A minibinder against a Bacteroidota rhodanese domain-containing protein

A cysteine in a surface loop, flanked by a glycine and a second cysteine, marked the site studied here. The target was a rhodanese domain-containing protein from Bacteroidota, possibly just one domain of it, and the binder was a helical miniprotein of 64 residues. Every structure and binding outcome below came from computational prediction, and none was measured.

Target sequence: MKYLIFLLTLLCATKAPLRAQNTVNPWNEKQLVAPDILAKRITNDQAGNALIVAVGPDAVIKGSVNAGPAHEAEHLKQLKSILKNTPKNKEIIIYCGCCPFDRCPNIRPAFTTITAMGFKNVRLLNLAKNIKTDWLDKNYPTND

Starting binder: MSELYKELMKEAYKLMWSIDDGEDYEEFFDKEIEYAEAHKENFKSPKEFELFKSILEEFKELHQ

Co-folded model of the target and the binder:
């Protein structure tokens, strides 16, 4: 909701809006993957059925492919290219890593795009703080 | 230039790992931009500084 009327209401800044960021997550809890679970799958050689895609600037997780920051149109195009010939029932796990997973500006554009392409089995890595704290500091598997 | 942009994006991304729980992201990026401006002579070139500053400004906008 980005009207001129909205801009005018911002001039009345003393009224704290009900617009906490609580409303627009398009995924459900079954679509979240815990970091320790994914790390165990990778370590036990049980992640081979998943396509793990970095939608931030770097593909840190071992075996993940880099689509790049998905808030940018060129990187959404690259994400679509990576997925072009992927079966629609393939497990796809996306992650960002800057911050809590649901605050990353790349996660919603990526998830919406993958869902719009018809993929049925897309999941998000549930990084509670960031990839440093929740992956690197845990010594979980990384690319070179 | 695409390669420089990618490297600076990674550096800006790593700065976000230092954001404290509950810290205002807009205030965080304002402080980081101010710090970069105060130390712009430490960048390899004015172009690198301007690009890094623009990335921080974009991140600030994206995290509102």
């Amino acid at each position: 909701m980005k009207y001129l009327i909205f801009l005018l209401t911002l001039l009345c800044a003393t009224k704290a809006p009900l617009r906490a960021q609580n409303t627009v997550n398009p995924w459900n809890e079954k679509q979240l993957v815990a970091p320790d679970i994914l790390a165990k799958r990778i370590t036990n050689d049980q992640a081979g059925n998943a396509l793990i895609v970095a939608v931030g600037p770097d593909a840190v997780i071992k075996g993940s492919v880099n689509a790049g920051p998905a808030h940018e149109a060129e990187h959404l195009k690259q994400l679509k290219s990576i997925l072009k010939n992927t079966p629609k029932n393939k497990e796809i796990i996306i992650y960002c890593g800057c911050c809590p997973f649901d605050r990353c500006p790349n996660i919603r554009p990526a998830f919406t795009t993958i869902t719009a392409m018809g993929f049925k089995n897309v999941r998000l890595l549930n990084l509670a703080k960031n990839i440093k704290t929740d992956w690197l500091d845990k010594n979980y598997p990384t690319n070179d | 230039m695409s390669e420089l942009y990618k490297e600076l994006m990674k550096e800006a991304y790593k700065l976000m790992w230092s954001i404290d729980d509950g810290e205002d992201y807009e205030e965080f990026f304002d402080k980081e931009i101010e710090y970069a401006e105060a130390h712009k002579e430490n960048f390899k070139s004015p172009k690198e500084f301007e690009l890094f500053k623009s990335i921080l400004e974009e991140f600030k906008e994206l995290h509102q």

In the starting model, the binder's first helix laid Y13, M16 and W17 against that cysteine, target C98, while binder Y5 and K10 met target E72 and D58. Binder Y25, on the second helix, touched target C99 and R103. On the third helix, binder E58, L62 and H63 faced target H71 and P105. A script chose the edits, each made to the binder on top of the best design so far.

Trial 1 made the edit K14R in the first helix, where the lysine had no steady contact with the target. Per the predictions, K14R appeared to compromise binding severely. The variant could not be placed on the target reliably, and the contacts did not explain why so mild an exchange cost so much.

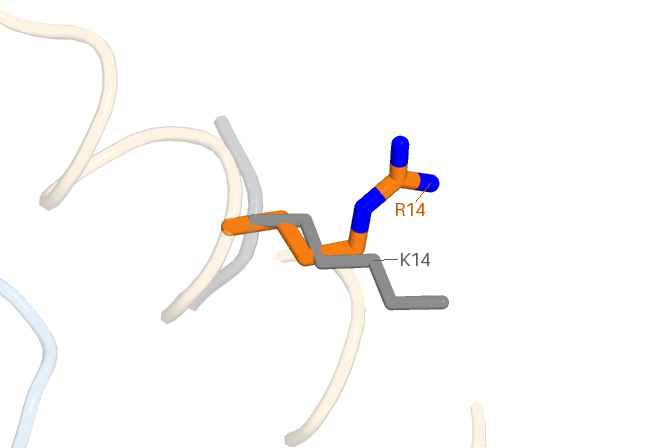
K14R laid onto the earlier pose, with the old side chain gray and the new one orange; target residues, blue in close-ups, were too distant to draw. Dashes in these pictures mark polar contacts in a single prediction; only those that persist from model to model count as bonds in the text.

Trial 2 combined Y13I and M16F in the first helix. The tyrosine had rested on target P57 and C98, and the methionine on target C98 and C99. With these edits, the binder's predicted hold loosened sharply, and no trustworthy arrangement emerged. A short, branched isoleucine may have lacked the ring's reach, or a rigid phenylalanine may have crowded the cysteines.

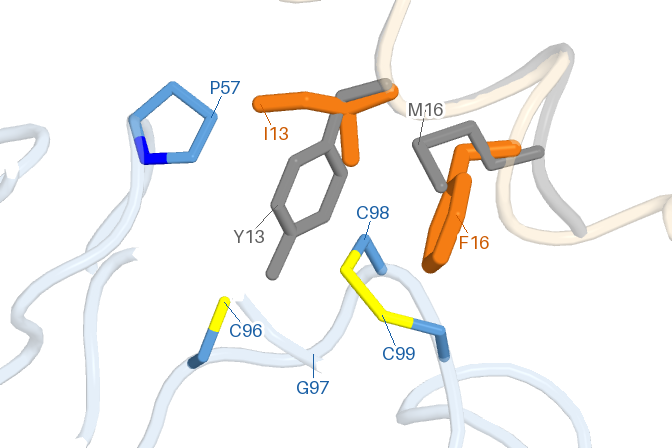
Y13I and M16F laid onto the earlier pose, beside target P57, C96, G97, C98 and C99.

Trial 3 tested K10L, replacing a first-helix lysine that lay against target D58. The model said K10L greatly weakened the interface, leaving the binder's position uncertain. Leucine carries no charge, so the edit probably removed a useful attraction to the aspartate.

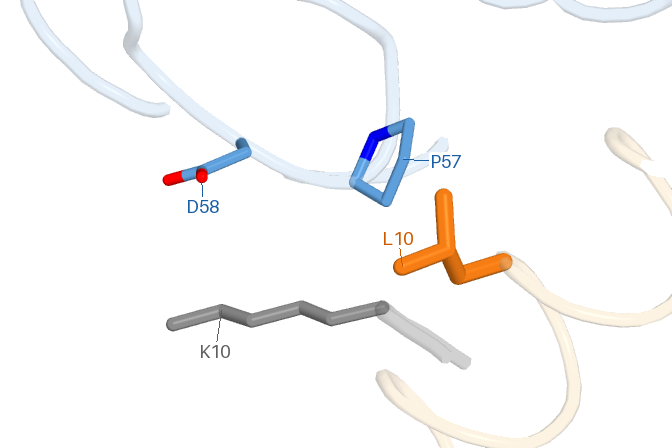
K10L with target P57 and D58.

Trial 4 paired Y5N with H63E. Binder Y5 had hydrogen-bonded to target E72 and leaned on it, while binder H63 had touched target P105. The computed result for binding was a large loss relative to the best design so far, with no dependable pose. A carboxylate may have been unwelcome against the nonpolar proline, though shortening the tyrosine could also have mattered.

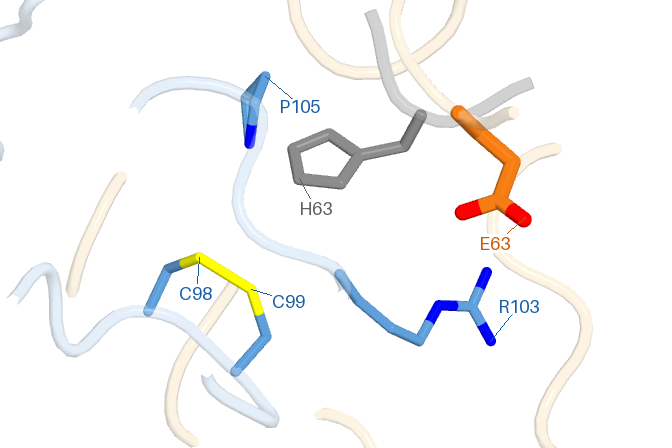
H63E laid onto the earlier pose, near target C98, C99, R103 and P105.

Trial 5 introduced E58Y in the third helix. The glutamate had formed a hydrogen bond with target H71 while sitting near the like charge of target E72. In our computational screen, E58Y was predicted to weaken binding greatly. No reliable contacts could be read, but losing the histidine interaction may have outweighed any relief from repulsion.

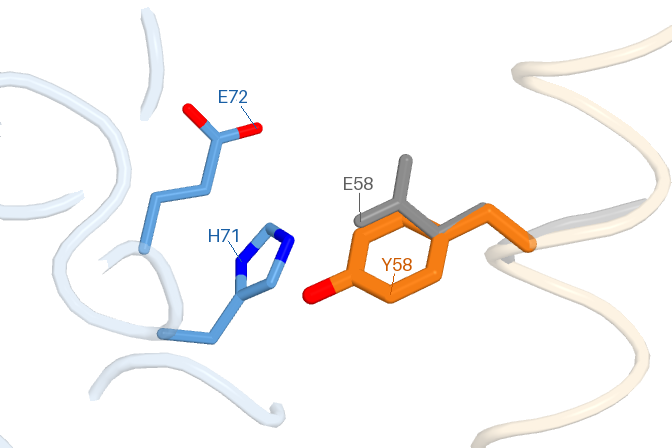
E58Y laid onto the earlier pose, with target H71 and E72.

Trial 6 made Y13N and W17N together. Binder Y13 had covered target P57 and C98. Binder W17 had hydrogen-bonded to the backbone of target G97 and nestled among target C98, N130, I131, K132 and L136. Per the run, the pair appeared to compromise predicted binding badly, and the binder found no convincing placement. Small, polar asparagines probably could not cover the surface that the aromatic rings had buried.

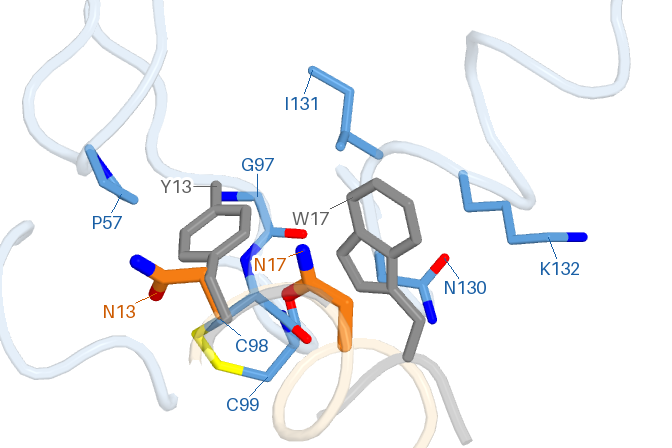
W17N and Y13N laid onto the earlier pose, with target P57, G97 to C99 and N130 to K132.

Trial 7 joined Y5F to L62E. Binder Y5 had hydrogen-bonded to target E72, and binder L62 had lain against target H71 and P105. With these edits, the modelled grip on the target slackened greatly, and the pose became unreliable. Either the missing tyrosine hydroxyl or a charge placed against the proline could have been responsible.

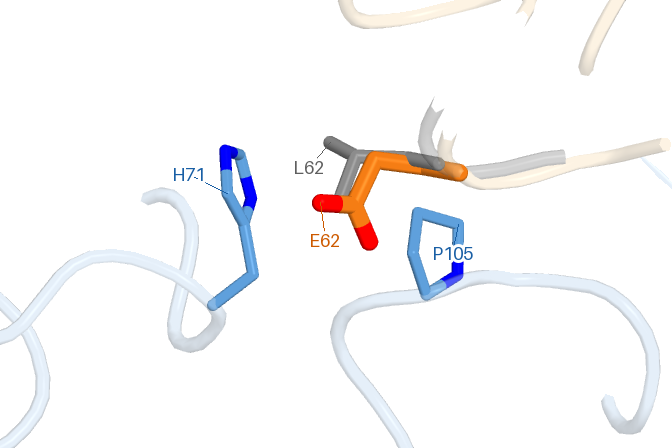
L62E laid onto the earlier pose, with target H71 and P105.

Trial 8 tested M16L with W17R. Binder M16 had touched target C98 and C99, and binder W17 had sat between that loop and the target segment around I131. The model said the pair weakened the interface severely, and it offered no credible complex. A flexible, charged arginine seemed a poor substitute for a broad indole ring, although this trial did not separate the edits.

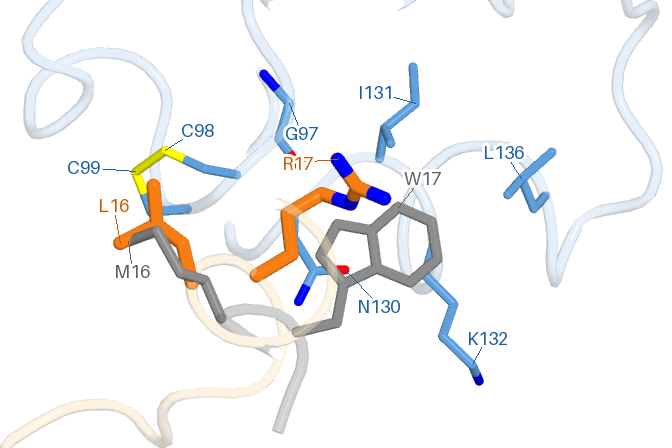
W17R and M16L laid onto the earlier pose, with target G97 to C99, N130 to K132 and L136.

Trial 9 made E58K, reversing the charge of the glutamate that bonded to target H71 near target E72. Computed binding showed a large loss against the best design so far, and the binder's placement was unresolved. Lysine could in principle have paired with target E72, but as with tyrosine, giving up the histidine interaction may have mattered more in this design.

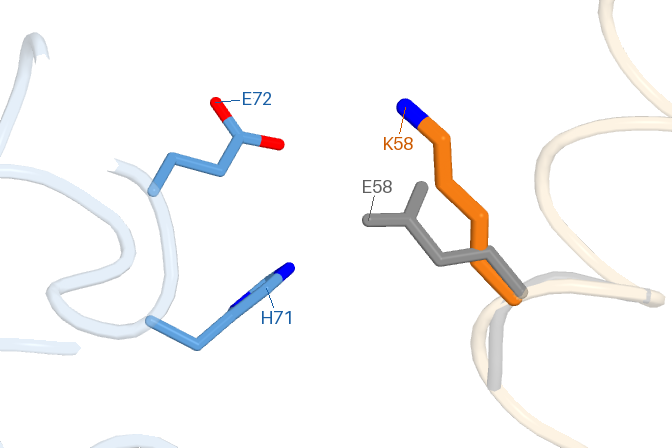
E58K laid onto the earlier pose, with target H71 and E72.

Trial 10 applied Y13R alone, at the tyrosine resting on target P57 and C98. In the screen, Y13R was predicted to weaken binding greatly, again without a trustworthy pose. Aromatic rings stack well on proline, and the loss of that flat face was a plausible thread linking the arginine, isoleucine and asparagine variants.

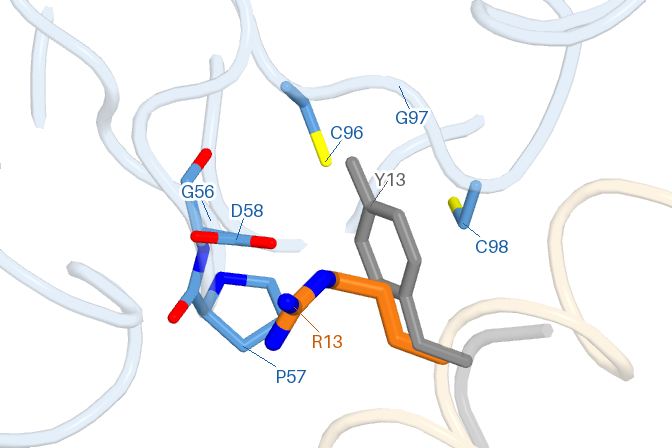
Y13R laid onto the earlier pose, with target G56 to D58 and C96 to C98.

Trial 11 introduced M9Q in the first helix, where the methionine had only grazed target P57, P69, H71 and E72. Per the predictions, M9Q appeared to boost binding greatly. The glutamine formed a hydrogen bond with target E72, so an amide donor probably suited this acidic spot better than a loosely fitting nonpolar chain. M9Q was the first edit carried forward.

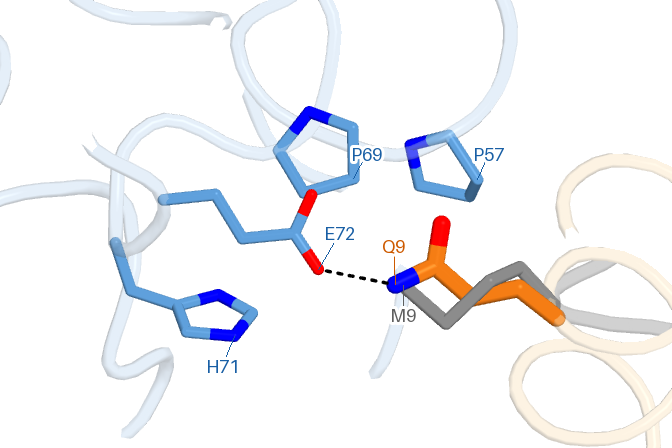
M9Q with target P57, P69, H71 and E72.

Trial 12 added K31R and H63F to the M9Q design. Binder K31, in the second helix, had no lasting target contact, and binder H63 had touched target P105. With these edits, the binder's predicted hold tightened greatly. Binder R31 stayed off the interface, while binder F63 lay against target C98 as well as P105. Elsewhere, the hydrogen bonds from binder Y5 to target E72 and from binder E58 to target H71 disappeared. Broader nonpolar packing by the phenyl ring was a plausible reason for the gain, but neither edit was tested alone. Both were carried forward.

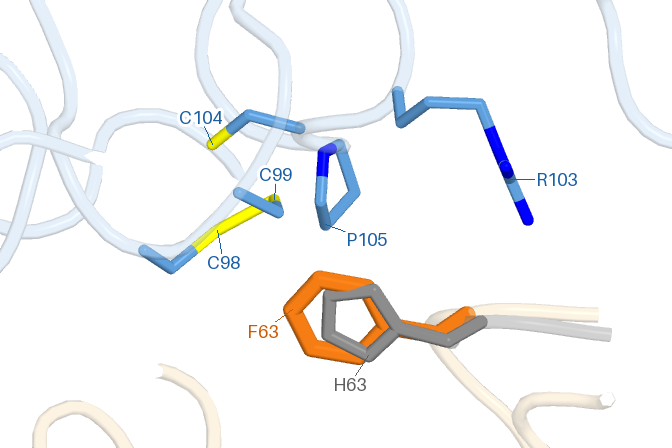
H63F with target C98, C99, R103, C104 and P105.

Trial 13 combined M16L with D20P. Binder M16 had rested on target C98 and C99, and binder D20, in the loop after the first helix, had no stable partner on the target. The model said the pair greatly weakened the interface, and no reliable pose remained. Proline may have forced an awkward loop shape just beyond binder W17, though a contribution from the leucine could not be excluded.

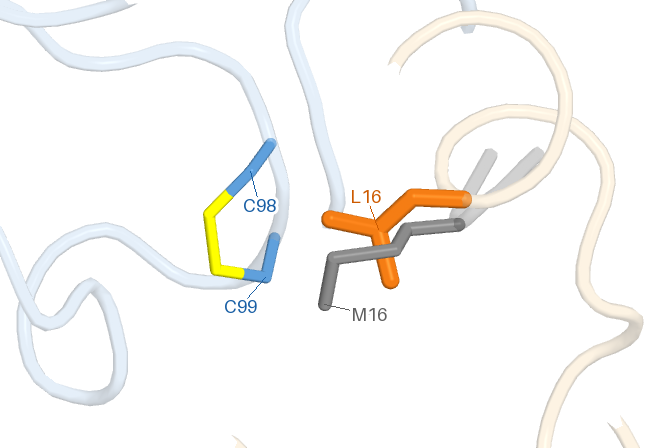
M16L with target C98 and C99.

Trial 14 tested E34A at a second-helix glutamate that made no consistent contact with the target. The computed result for binding was rough parity with the best design so far. The pose shifted, but the alanine also stayed clear of the target, which probably explained the small effect. The edit was not kept.

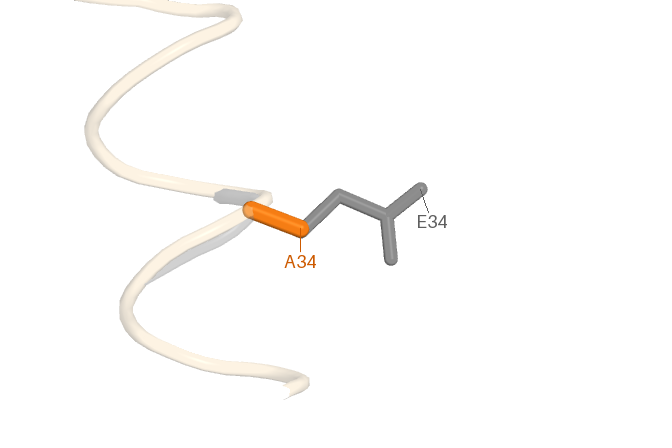
E34A with the old binder laid onto the new pose and no target residue near enough to draw.

Trial 15 returned to K14R, now in the design carrying M9Q, K31R and H63F, where the lysine still lacked a steady target contact. In the screen, K14R was predicted to leave binding about unchanged. The arginine formed a salt bridge with target D58, which perhaps added little because binder K10 already paired with that aspartate. The edit was not kept, but the contrast with trial 1 showed how much an edit's effect depended on the surrounding design.

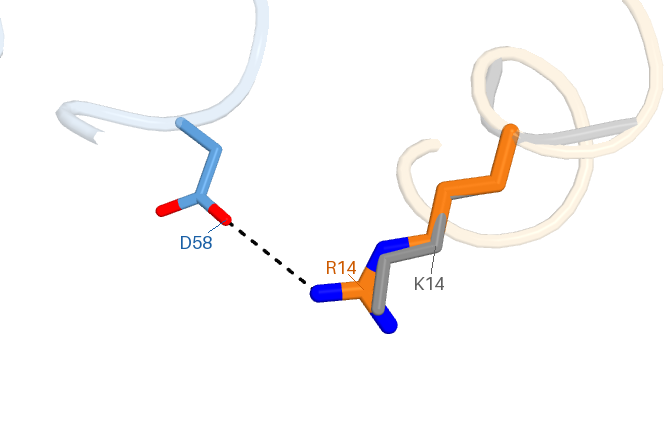
K14R with target D58.

Trial 16 paired K14R with M16L, changing the unengaged lysine and the methionine on target C98 and C99. Per the run, the pair appeared roughly neutral for predicted binding. Binder R14 again bridged to target D58, binder L16 touched only target C98, and the backbone of binder W17 lost a hydrogen bond to target N130. Leucine seemed an adequate nonpolar substitute here, which cast suspicion on D20P in trial 13. Neither edit was retained.

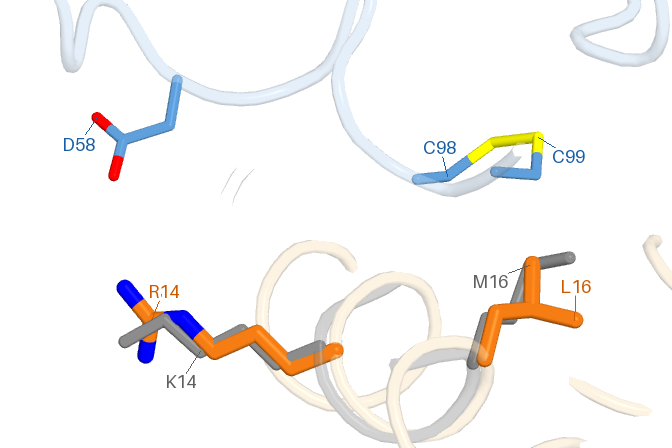
M16L and K14R with target D58, C98 and C99.

Trial 17 joined K14R to F49Y in the third helix, and neither original residue had engaged the target steadily. With these edits, the binder's modelled hold was essentially unchanged. The pose moved and binder R14 paired with target D58, while binder Y49 remained off the interface, where its added hydroxyl presumably had little to offer. These edits were also left behind.

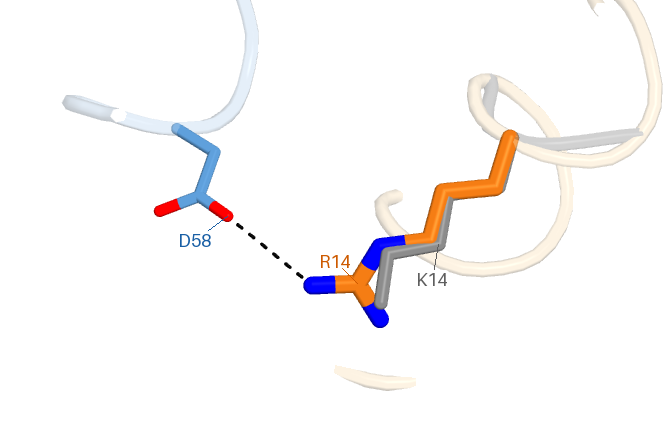
K14R beside target D58.

The best design overall came from trial 12 and carried M9Q, K31R and H63F. It was predicted to bind far better than the starting design, and its interface was modelled with confidence.

Final binder: MSELYKELQKEAYKLMWSIDDGEDYEEFFDREIEYAEAHKENFKSPKEFELFKSILEEFKELFQ

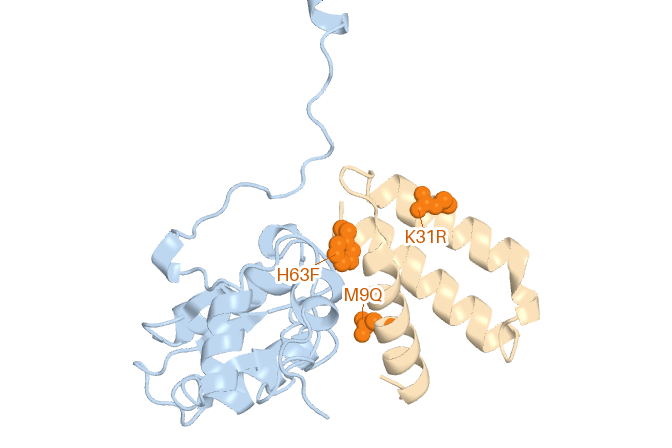
The final complex, with the target pale blue, the binder pale orange and the side chains changed by M9Q, K31R and H63F as orange spheres.

Taken together, the predictions favored a binder that surrounded target C98 with aromatic and nonpolar side chains. Tryptophan at binder position 17 reached toward target I131 and L136 while bonding to the backbone of target G97. Tyrosine at 13 covered target P57 and hydrogen-bonded to target N106. Methionine at 16 lay on the cysteines, with leucine tolerated alongside K14R. Binder L62 and F63 covered target P105, although the phenylalanine was only seen together with K31R, and binder Y25 rested on target R103.

Around that core, the predictions favored complementary polar groups: glutamine at binder position 9 for target E72, lysine at 10 for target D58, and, in the final model, aspartate at 21 for target K129. An extra salt bridge from position 14 brought no clear gain. In the starting design, the predictions argued against leucine at 10, arginine at 13 or 14, and tyrosine or lysine at 58. Less certainly, since these edits came in pairs, they argued against replacing binder Y5 or W17, or placing phenylalanine at 16, glutamate at 62 or 63, or proline at 20. Most of those losses arose in a starting design that even K14R upset, so they may have partly reflected its fragility.